The target is tetratricopeptide repeat domain 32, from Euteleostomi.

Target sequence, which may be one domain of the protein: MDARQGRQNHAALTLAQAHFQKGEYAEAEELYSAYIGQCACAGSAGQAPGSKCSPEDLATAYNNRGQIKYFRVDFYEAMDDYTSAIEVQPTFEVPYYNRGLILYRLGYFDDALEDFKKVLNLNPEFQDATLSLRQTILDKEEKQKRNY

Starting minibinder sequence: PSPREIVEDMLRDERRYVKNSSEISDEAKEQAYRLISLAENIEDDEEAVAYHTKAMSKLTGVLGAENMRKIFQ

The two are predicted to dock like this:
């Protein structure tokens, strides 16, 4: 194991998050991608991301890169990142919510409802998910009326 | 829906959050409204979509990362 590699990888994550918090999204995306790539490379002999990257940090990196892609309306690419965050940390509710928003905006209301319900199972006090669930039900009903 | 319609929906949600927040100062709300209005009023559809990330960067500078996180989680 290379402890210097692990420190450099963690430093990239710390810098990415600082850029993200400042709204410097191009810089953040580049660094999140580098962090994710190093985590995947460290785990290339196994079936999961390397043990050098905590699931919480890796899920955060995927989720935040997905958010940057969401801002660009790169929706399918953003959903890939949110799905990867979920695979790494299934109990992290935020990427379910973010994927649900994309599905809602694309008009896939049943899929969006499934994601919003999962958010509320993980965190019942997630108020934005409650509101989004209600809005999705209303919009689904309105679409059905217009189509009949 | 088109990418332009999606950006319009996103901007509407951002405006609603800013309006309803008790954590954002009145001065910051006014700056946010001006930034959101600029993005909303771009006539060219491709330009409006391309601008959206820049608008979000500017909004983060005004509202801070915590408020932006709450808008988008």
């Amino acid at each position: 194991m290379d402890a210097r590699q692990g420190r450099q990888n963690h430093a990239a994550l710390t810098l990415a998050q600082a850029h993200f918090q400042k709204g410097e999204y191009a810089e953040a995306e580049e660094l999140y991608s580098a962090y994710i790539g190093q985590c995947a490379c460290a785990g290339s002999a196994g079936q999961a991301p390397g043990s050098k990257c905590s699931p919480e940090d890796l899920a955060t990196a995927y989720n935040n890169r997905g958010q940057i892609k969401y801002f660009r309306v790169d929706f399918y690419e953003a959903m890939d990142d949110y799905t990867s965050a979920i695979e790494v940390q299934p109990t992290f509710e935020v990427p379910y919510y973010n994927r649900g928003l994309i599905l809602y905006r694309l008009g896939y209301f049943d899929d969006a409802l499934e994601d919003f319900k999962k958010v509320l199972n993980l965190n019942p006090e997630f108020q934005d998910a409650t509101l989004s669930l209600r809005q999705t039900i209303l919009d689904k009903e309105e679409k059905q009326k217009r189509n009949y | 829906p088109s990418p332009r319609e999606i950006v319009e929906d996103m901007l509407r949600d951002e405006r609603r959050y800013v309006k309803n927040s008790s954590e954002i100062s009145d001065e910051a709300k006014e700056q946010a409204y001006r930034l959101i209005s600029l993005a909303e009023n771009i006539e060219d559809d491709e330009e409006a979509v391309a601008y959206h990330t820049k608008a979000m960067s500017k909004l983060t500078g005004v509202l801070g990362a915590e408020n932006m996180r709450k808008i988008f989680q």

Every structure and outcome here comes from computational prediction, and none was measured in an experiment.

## Thr60 to Tyr

Replacing the binder's Thr60 with Tyr brings a large predicted loss. In the starting design, this helix 3 threonine rests against target Gly23 and hydrogen bonds to target Tyr25. The variant cannot be placed on the target with confidence, perhaps because a large ring does not fit where the two proteins come so close. The starting sequence remains the working design.

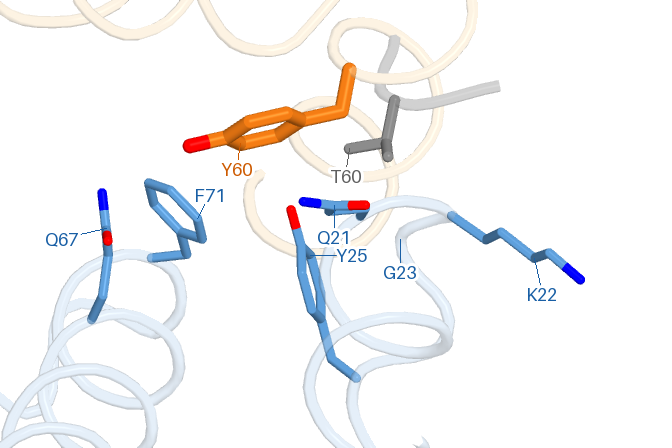
Thr60 to Tyr, with the old side chain in gray, the new one in orange and target residues, including Gly23, Tyr25 and Phe71, in blue. Throughout, dashed lines are the polar contacts of just the one model drawn; the discussion ignores those that don't recur across predictions.

## Asp13 to Glu

With Glu in place of the binder's Asp13, predicted affinity is about the same. Either acid forms a salt bridge from helix 1 to target Arg105, so the pairing seems able to accommodate an extra methylene group. The working design keeps Asp.

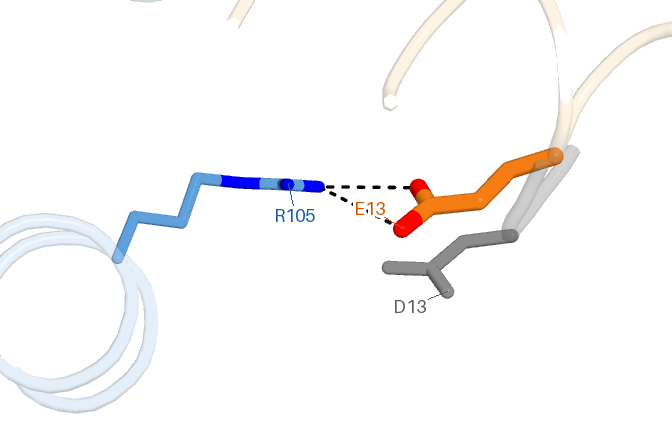
Asp13 to Glu beside target Arg105.

## Ile6 to Trp

Changing binder Ile6 to Trp is predicted to impair binding severely. The isoleucine, on helix 1, sits against a hydrophobic patch formed by target Val73 and Phe75. Tryptophan is also hydrophobic but much bulkier, and the variant has no reliable docked position, which suggests that shape matters here as well as greasiness.

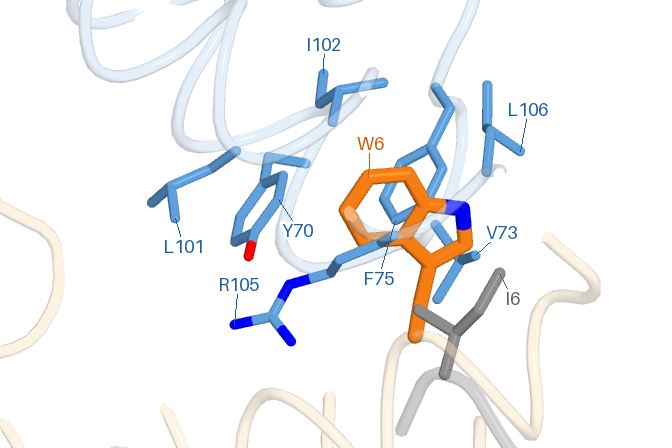
Ile6 to Trp, with the variant overlaid on the earlier pose near target Val73, Phe75 and Leu106.

## Lys70 to Asn

The replacement of binder Lys70 with Asn leaves predicted binding essentially unchanged. This lysine, in the C-terminal loop, only grazes target Asp128, so there is probably little to lose. Asparagine finds no lasting partner, while binder Thr53 picks up a contact with target Arg72. The replacement is not kept.

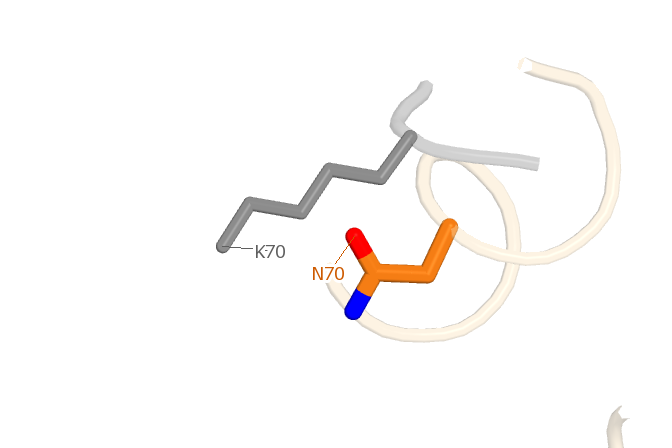
Lys70 to Asn, with no target residue near enough to show.

## Ser57 to Leu

Predicted affinity is much lower when binder Ser57 becomes Leu. From helix 3, the serine hydrogen bonds to the backbone of target Gly23 and lies against target Tyr25. Leucine has no hydroxyl to make that bond and needs more room. Either difference could explain why no convincing complex emerges.

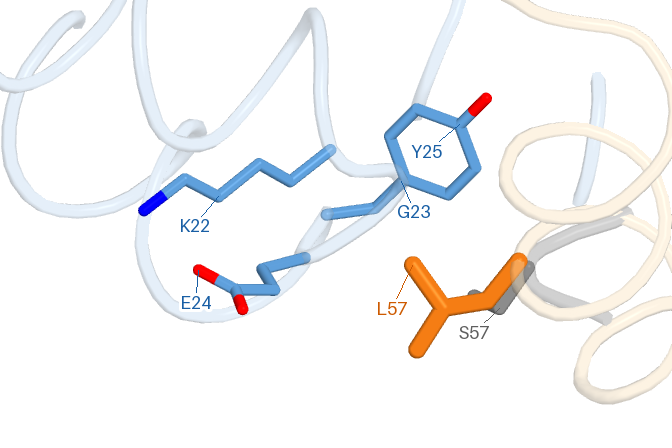
Ser57 to Leu, with the variant superimposed on the earlier pose beside target Gly23 and Tyr25.

## Ser57 to Val

Binder Ser57 to Val also gives a large predicted loss, again without a dependable pose. Valine is smaller than leucine, but it is still branched and cannot hydrogen bond to target Gly23 through its side chain. Together, the two variants suggest a need for something small and polar, although they do not separate size from hydrogen bonding.

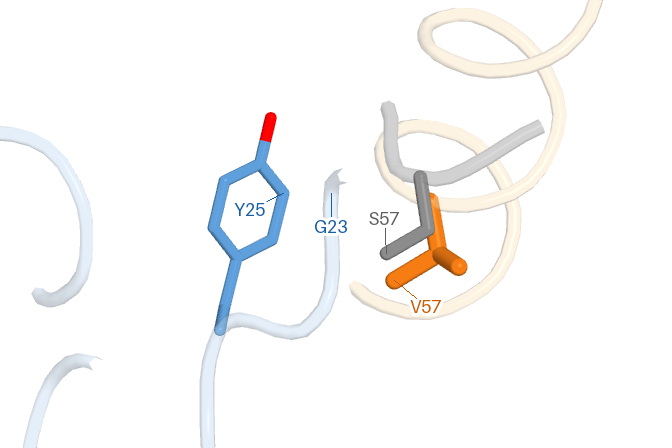
Ser57 to Val next to target Gly23 and Tyr25.

## Val49 to Leu

Exchanging binder Val49 for Leu is predicted to impair binding. The valine, on helix 3, touches target Val73, whereas the leucine variant's placement is uncertain. Leucine adds a carbon and moves the branch point outward, which may be enough to spoil the fit.

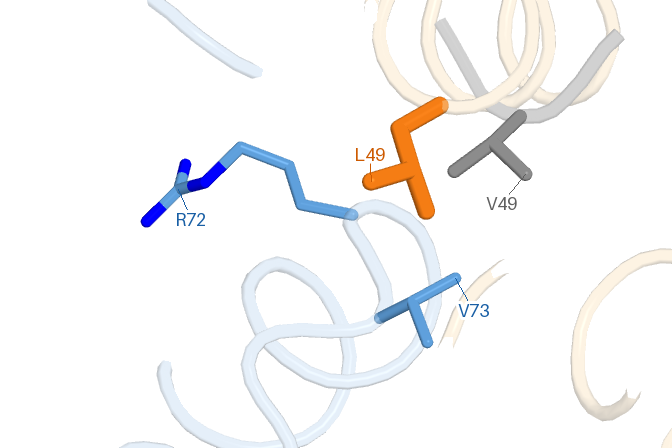
Val49 to Leu with target Arg72 and Val73.

## Lys70 to His

Binder Lys70 to His yields a predicted gain. Like lysine, histidine only brushes target Asp128, so its own contact does not explain the result. Its neighbors do change: binder Ile71 now meets target Phe71, and binder Phe72 trades target Tyr70 for target Phe20. The benefit may come from how the tail settles. His70 joins the working design.

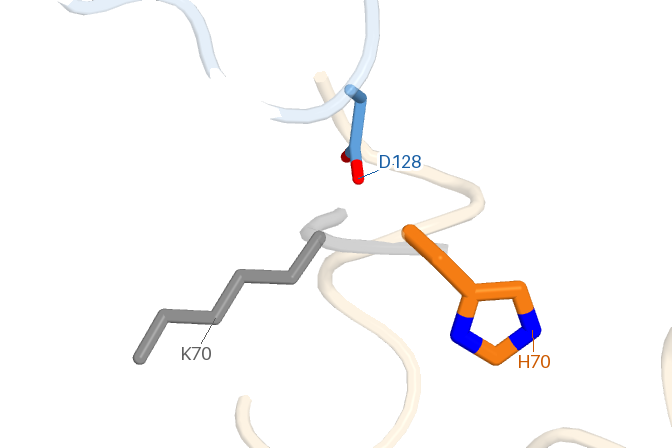
Lys70 to His near target Asp128.

## Pro3 to Lys

Changing binder Pro3 to Lys is predicted to improve binding greatly. The proline, at the start of helix 1, hardly reaches target Val73, while lysine packs against it, presumably using the hydrocarbon stretch of its side chain.

The binder also shifts on the target. Its Thr53 gains a contact with target Arg72, its His52 loses a hydrogen bond to the backbone of target Phe71, and its Ile71 and Phe72 give up their recent contacts with target Phe71 and Phe20. The gain could reflect the local packing, the new seating or both. The working design now carries Lys3 and His70.

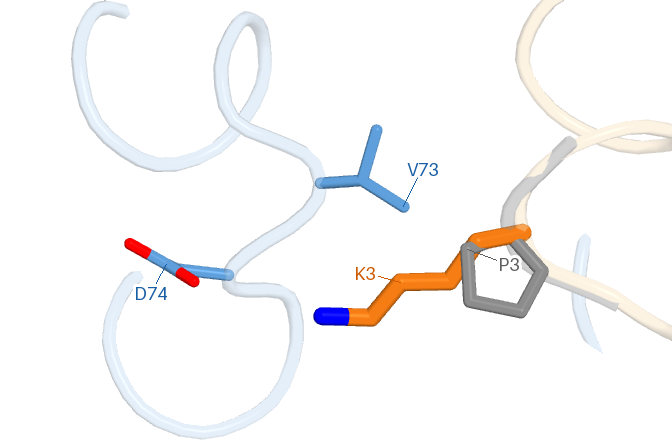
Pro3 to Lys alongside target Val73 and Asp74.

## His52 to Phe

Predicted affinity is lower with Phe in place of binder His52. In the working design, this helix 3 histidine leans on target Phe71. Phenylalanine keeps that contact and adds target Val73, and binder Thr53 now touches target Phe71 too. The added packing does not explain a loss, though histidine's smaller, polar ring may suit the site better.

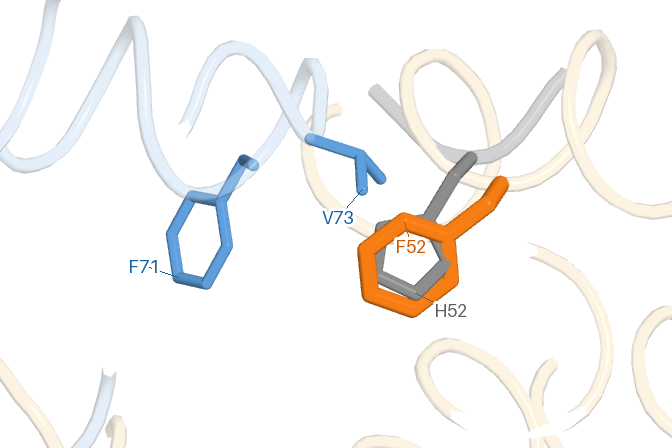
His52 to Phe with target Phe71 and Val73.

## Gln73 to Thr

Binder Gln73 to Thr makes little difference to predicted affinity. The glutamine, last in the chain, lies against target Gln135 and hydrogen bonds to it. Threonine instead makes only glancing contact with target Gln21 and Val94, which suggests that the terminal hydrogen bond contributes little. Gln73 stays.

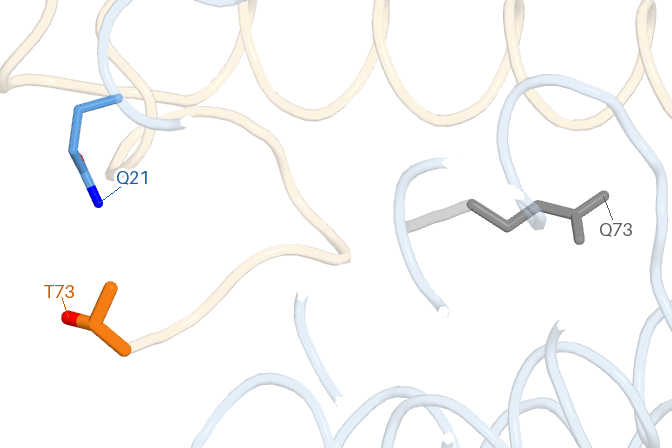
Gln73 to Thr near target Gln21, with the earlier binder overlaid on the new pose.

## Asp13 to Leu

Replacing binder Asp13 with Leu produces a predicted loss. The salt bridge to target Arg105 gives way to a faint contact, and binder Met10 loses its hold on the same arginine. The pose shifts, bringing binder Phe72 onto target Tyr70 and Phe71. Since Glu is tolerated in the starting design, the negative charge is probably what counts here.

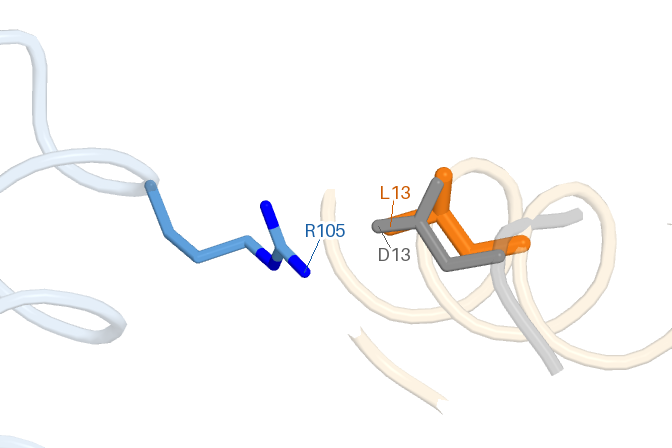
Asp13 to Leu beside target Arg105.

## Met10 to Trp

Binder Met10 to Trp is predicted to impair binding sharply. The methionine reaches from helix 1 to target Tyr70 and Arg105. Tryptophan touches both, plus target Phe71 and Phe75, but the binder moves and its Ile6 comes away from target Val73. The rigid ring appears to make its extra contacts at the expense of the surrounding fit.

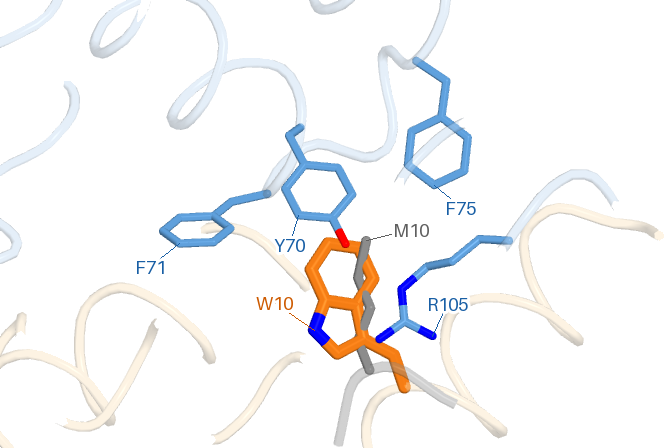
Met10 to Trp among target Tyr70, Phe71, Phe75 and Arg105.

## Met56 to Phe

A large predicted loss follows when binder Met56 becomes Phe. This helix 3 methionine rests on target Phe71, and the new ring contacts both that residue and target Tyr25. One turn away, binder His52 swaps its packing against target Phe71 for a hydrogen bond to that residue's backbone. A flexible chain may fit this aromatic surface better than another ring does.

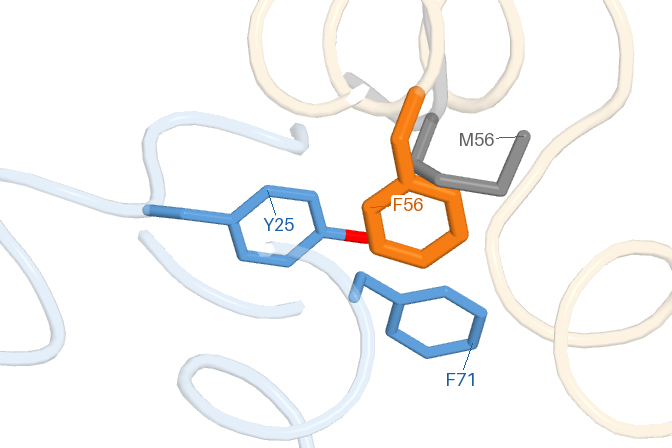
Met56 to Phe with target Tyr25 and Phe71.

## Ala65 to Val

With binder Ala65 changed to Val, predicted affinity is lower. The alanine sits in the loop after helix 3, against target Gln21. Valine reaches target Phe20 as well, but the pose changes and binder Thr53 leaves target Arg72. Even this modest extra bulk may push the binder out of position.

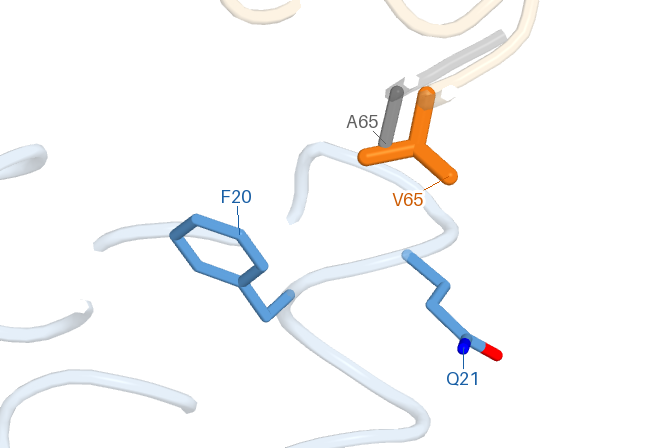
Ala65 to Val next to target Phe20 and Gln21.

## Met10 to Tyr

Predicted affinity is far lower for binder Met10 to Tyr. Tyrosine retains methionine's contact with target Tyr70 but loses target Arg105, which forms a salt bridge with binder Asp9 in a shifted pose. Both aromatic replacements at this position displace the binder, pointing to a preference for a slender, flexible side chain.

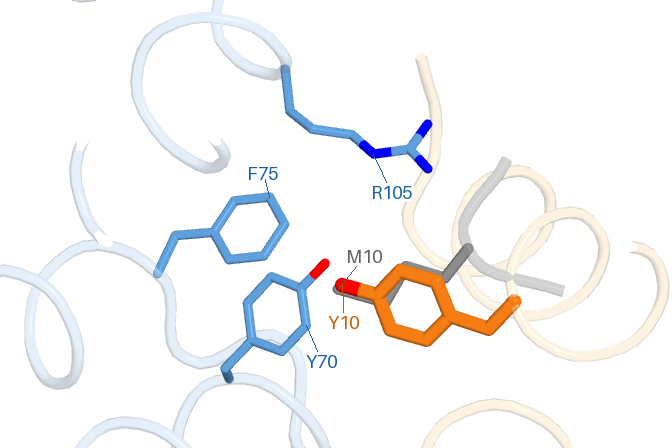
Met10 to Tyr near target Tyr70, Phe75 and Arg105.

## His52 to Ile

Substituting Ile for binder His52 causes a large predicted loss. Isoleucine scarcely touches target Phe71, where histidine packs, and as the binder shifts, its Ile6 loses target Val73. With Phe costing less than Ile, a flat ring seems useful here, and histidine is the best fit of the three.

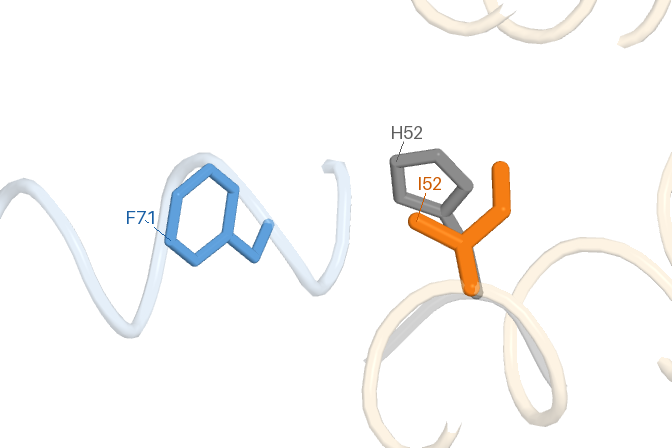
His52 to Ile beside target Phe71.

## Ala65 to Met

Binder Ala65 to Met is predicted to impair binding. Methionine extends beyond alanine's partner, target Gln21, to target Phe20 and Tyr25. The pose moves and the binder's tail makes new contacts, but its His52 stops packing against target Phe71 and its Thr53 leaves target Arg72. As with valine, a larger side chain seems to disturb the seating of helix 3.

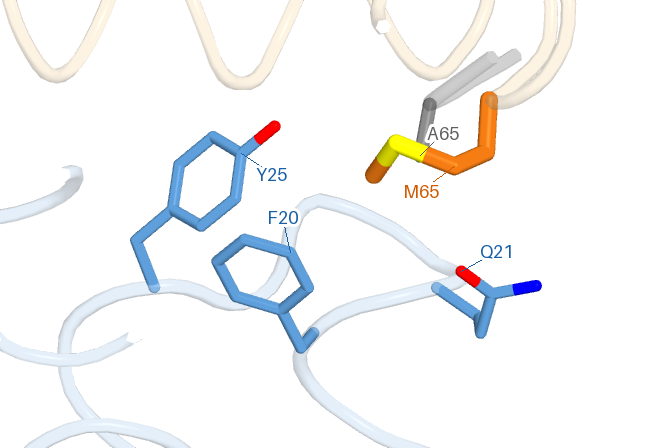
Ala65 to Met with target Phe20, Gln21 and Tyr25.

## Val7 to Leu

Changing binder Val7 to Leu makes predicted affinity much lower. Both side chains only skim target Val73 from helix 1, so the direct contact offers no explanation. The binder does shift, with its Val49 meeting target Arg72 and its His52 and Phe72 making new interactions with target Phe71. Leucine might act indirectly, by altering packing within the binder.

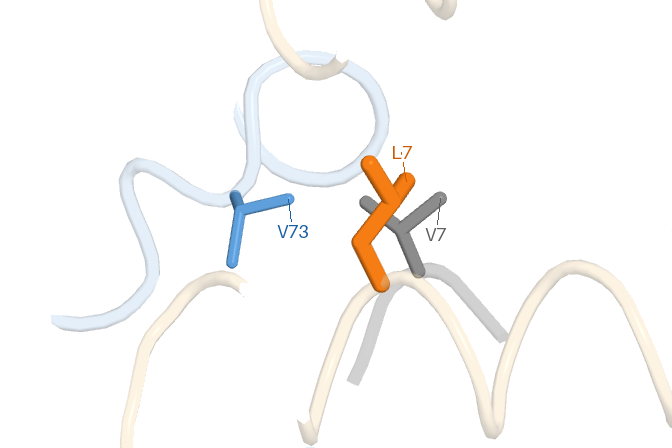
Val7 to Leu near target Val73.

## What this target wants

The best design overall carries Pro3 to Lys and Lys70 to His, and its predicted affinity is much higher than that of the starting design.

Final sequence: PSKREIVEDMLRDERRYVKNSSEISDEAKEQAYRLISLAENIEDDEEAVAYHTKAMSKLTGVLGAENMRHIFQ

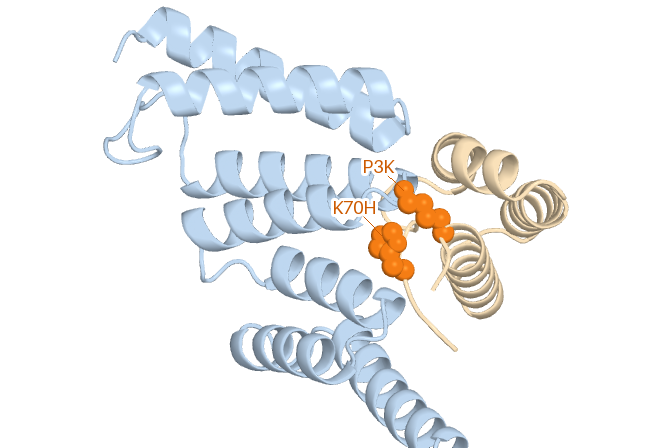
The final complex, with the target in pale blue, the binder in pale orange and the replaced side chains, Lys3 and His70, as orange spheres.

On the binder's helix 1, the predictions favor nonaromatic packing next to an acid. Lys3 and Ile6 cover target Val73, with Ile6 also reaching target Phe75. Flexible Met10 lies against target Tyr70 and Arg105, and Asp or Glu at binder position 13 pairs with that arginine.

On helix 3, they favor histidine at position 52 and methionine at 56 against target Phe71, with binder Thr53 beside target Arg72. The small hydroxyl-bearing side chains of binder Ser57 and Thr60 hydrogen bond to the target's Gly23 backbone and Tyr25, respectively. Binder position 65, facing target Gln21, does best as a small alanine.

In the binder's tail, histidine is preferred at position 70, where it ends up against target Tyr70 and Phe71, with a backbone hydrogen bond to target Arg105. Around it, binder Arg69 forms a salt bridge with target Asp128, binder Ile71 meets target Leu101 and Tyr104, and binder Phe72 meets target Leu131, although no variant replaces these three binder residues.

The predictions argue against removing the charge at binder position 13, putting branched hydrophobic residues at 57, placing aromatic rings at 6, 10, 56 or 60, and enlarging 7, 49 or 65. Several bulkier replacements touch more of the target and still bring a predicted loss, so the side chains to favor are those that fit without disturbing their neighbors.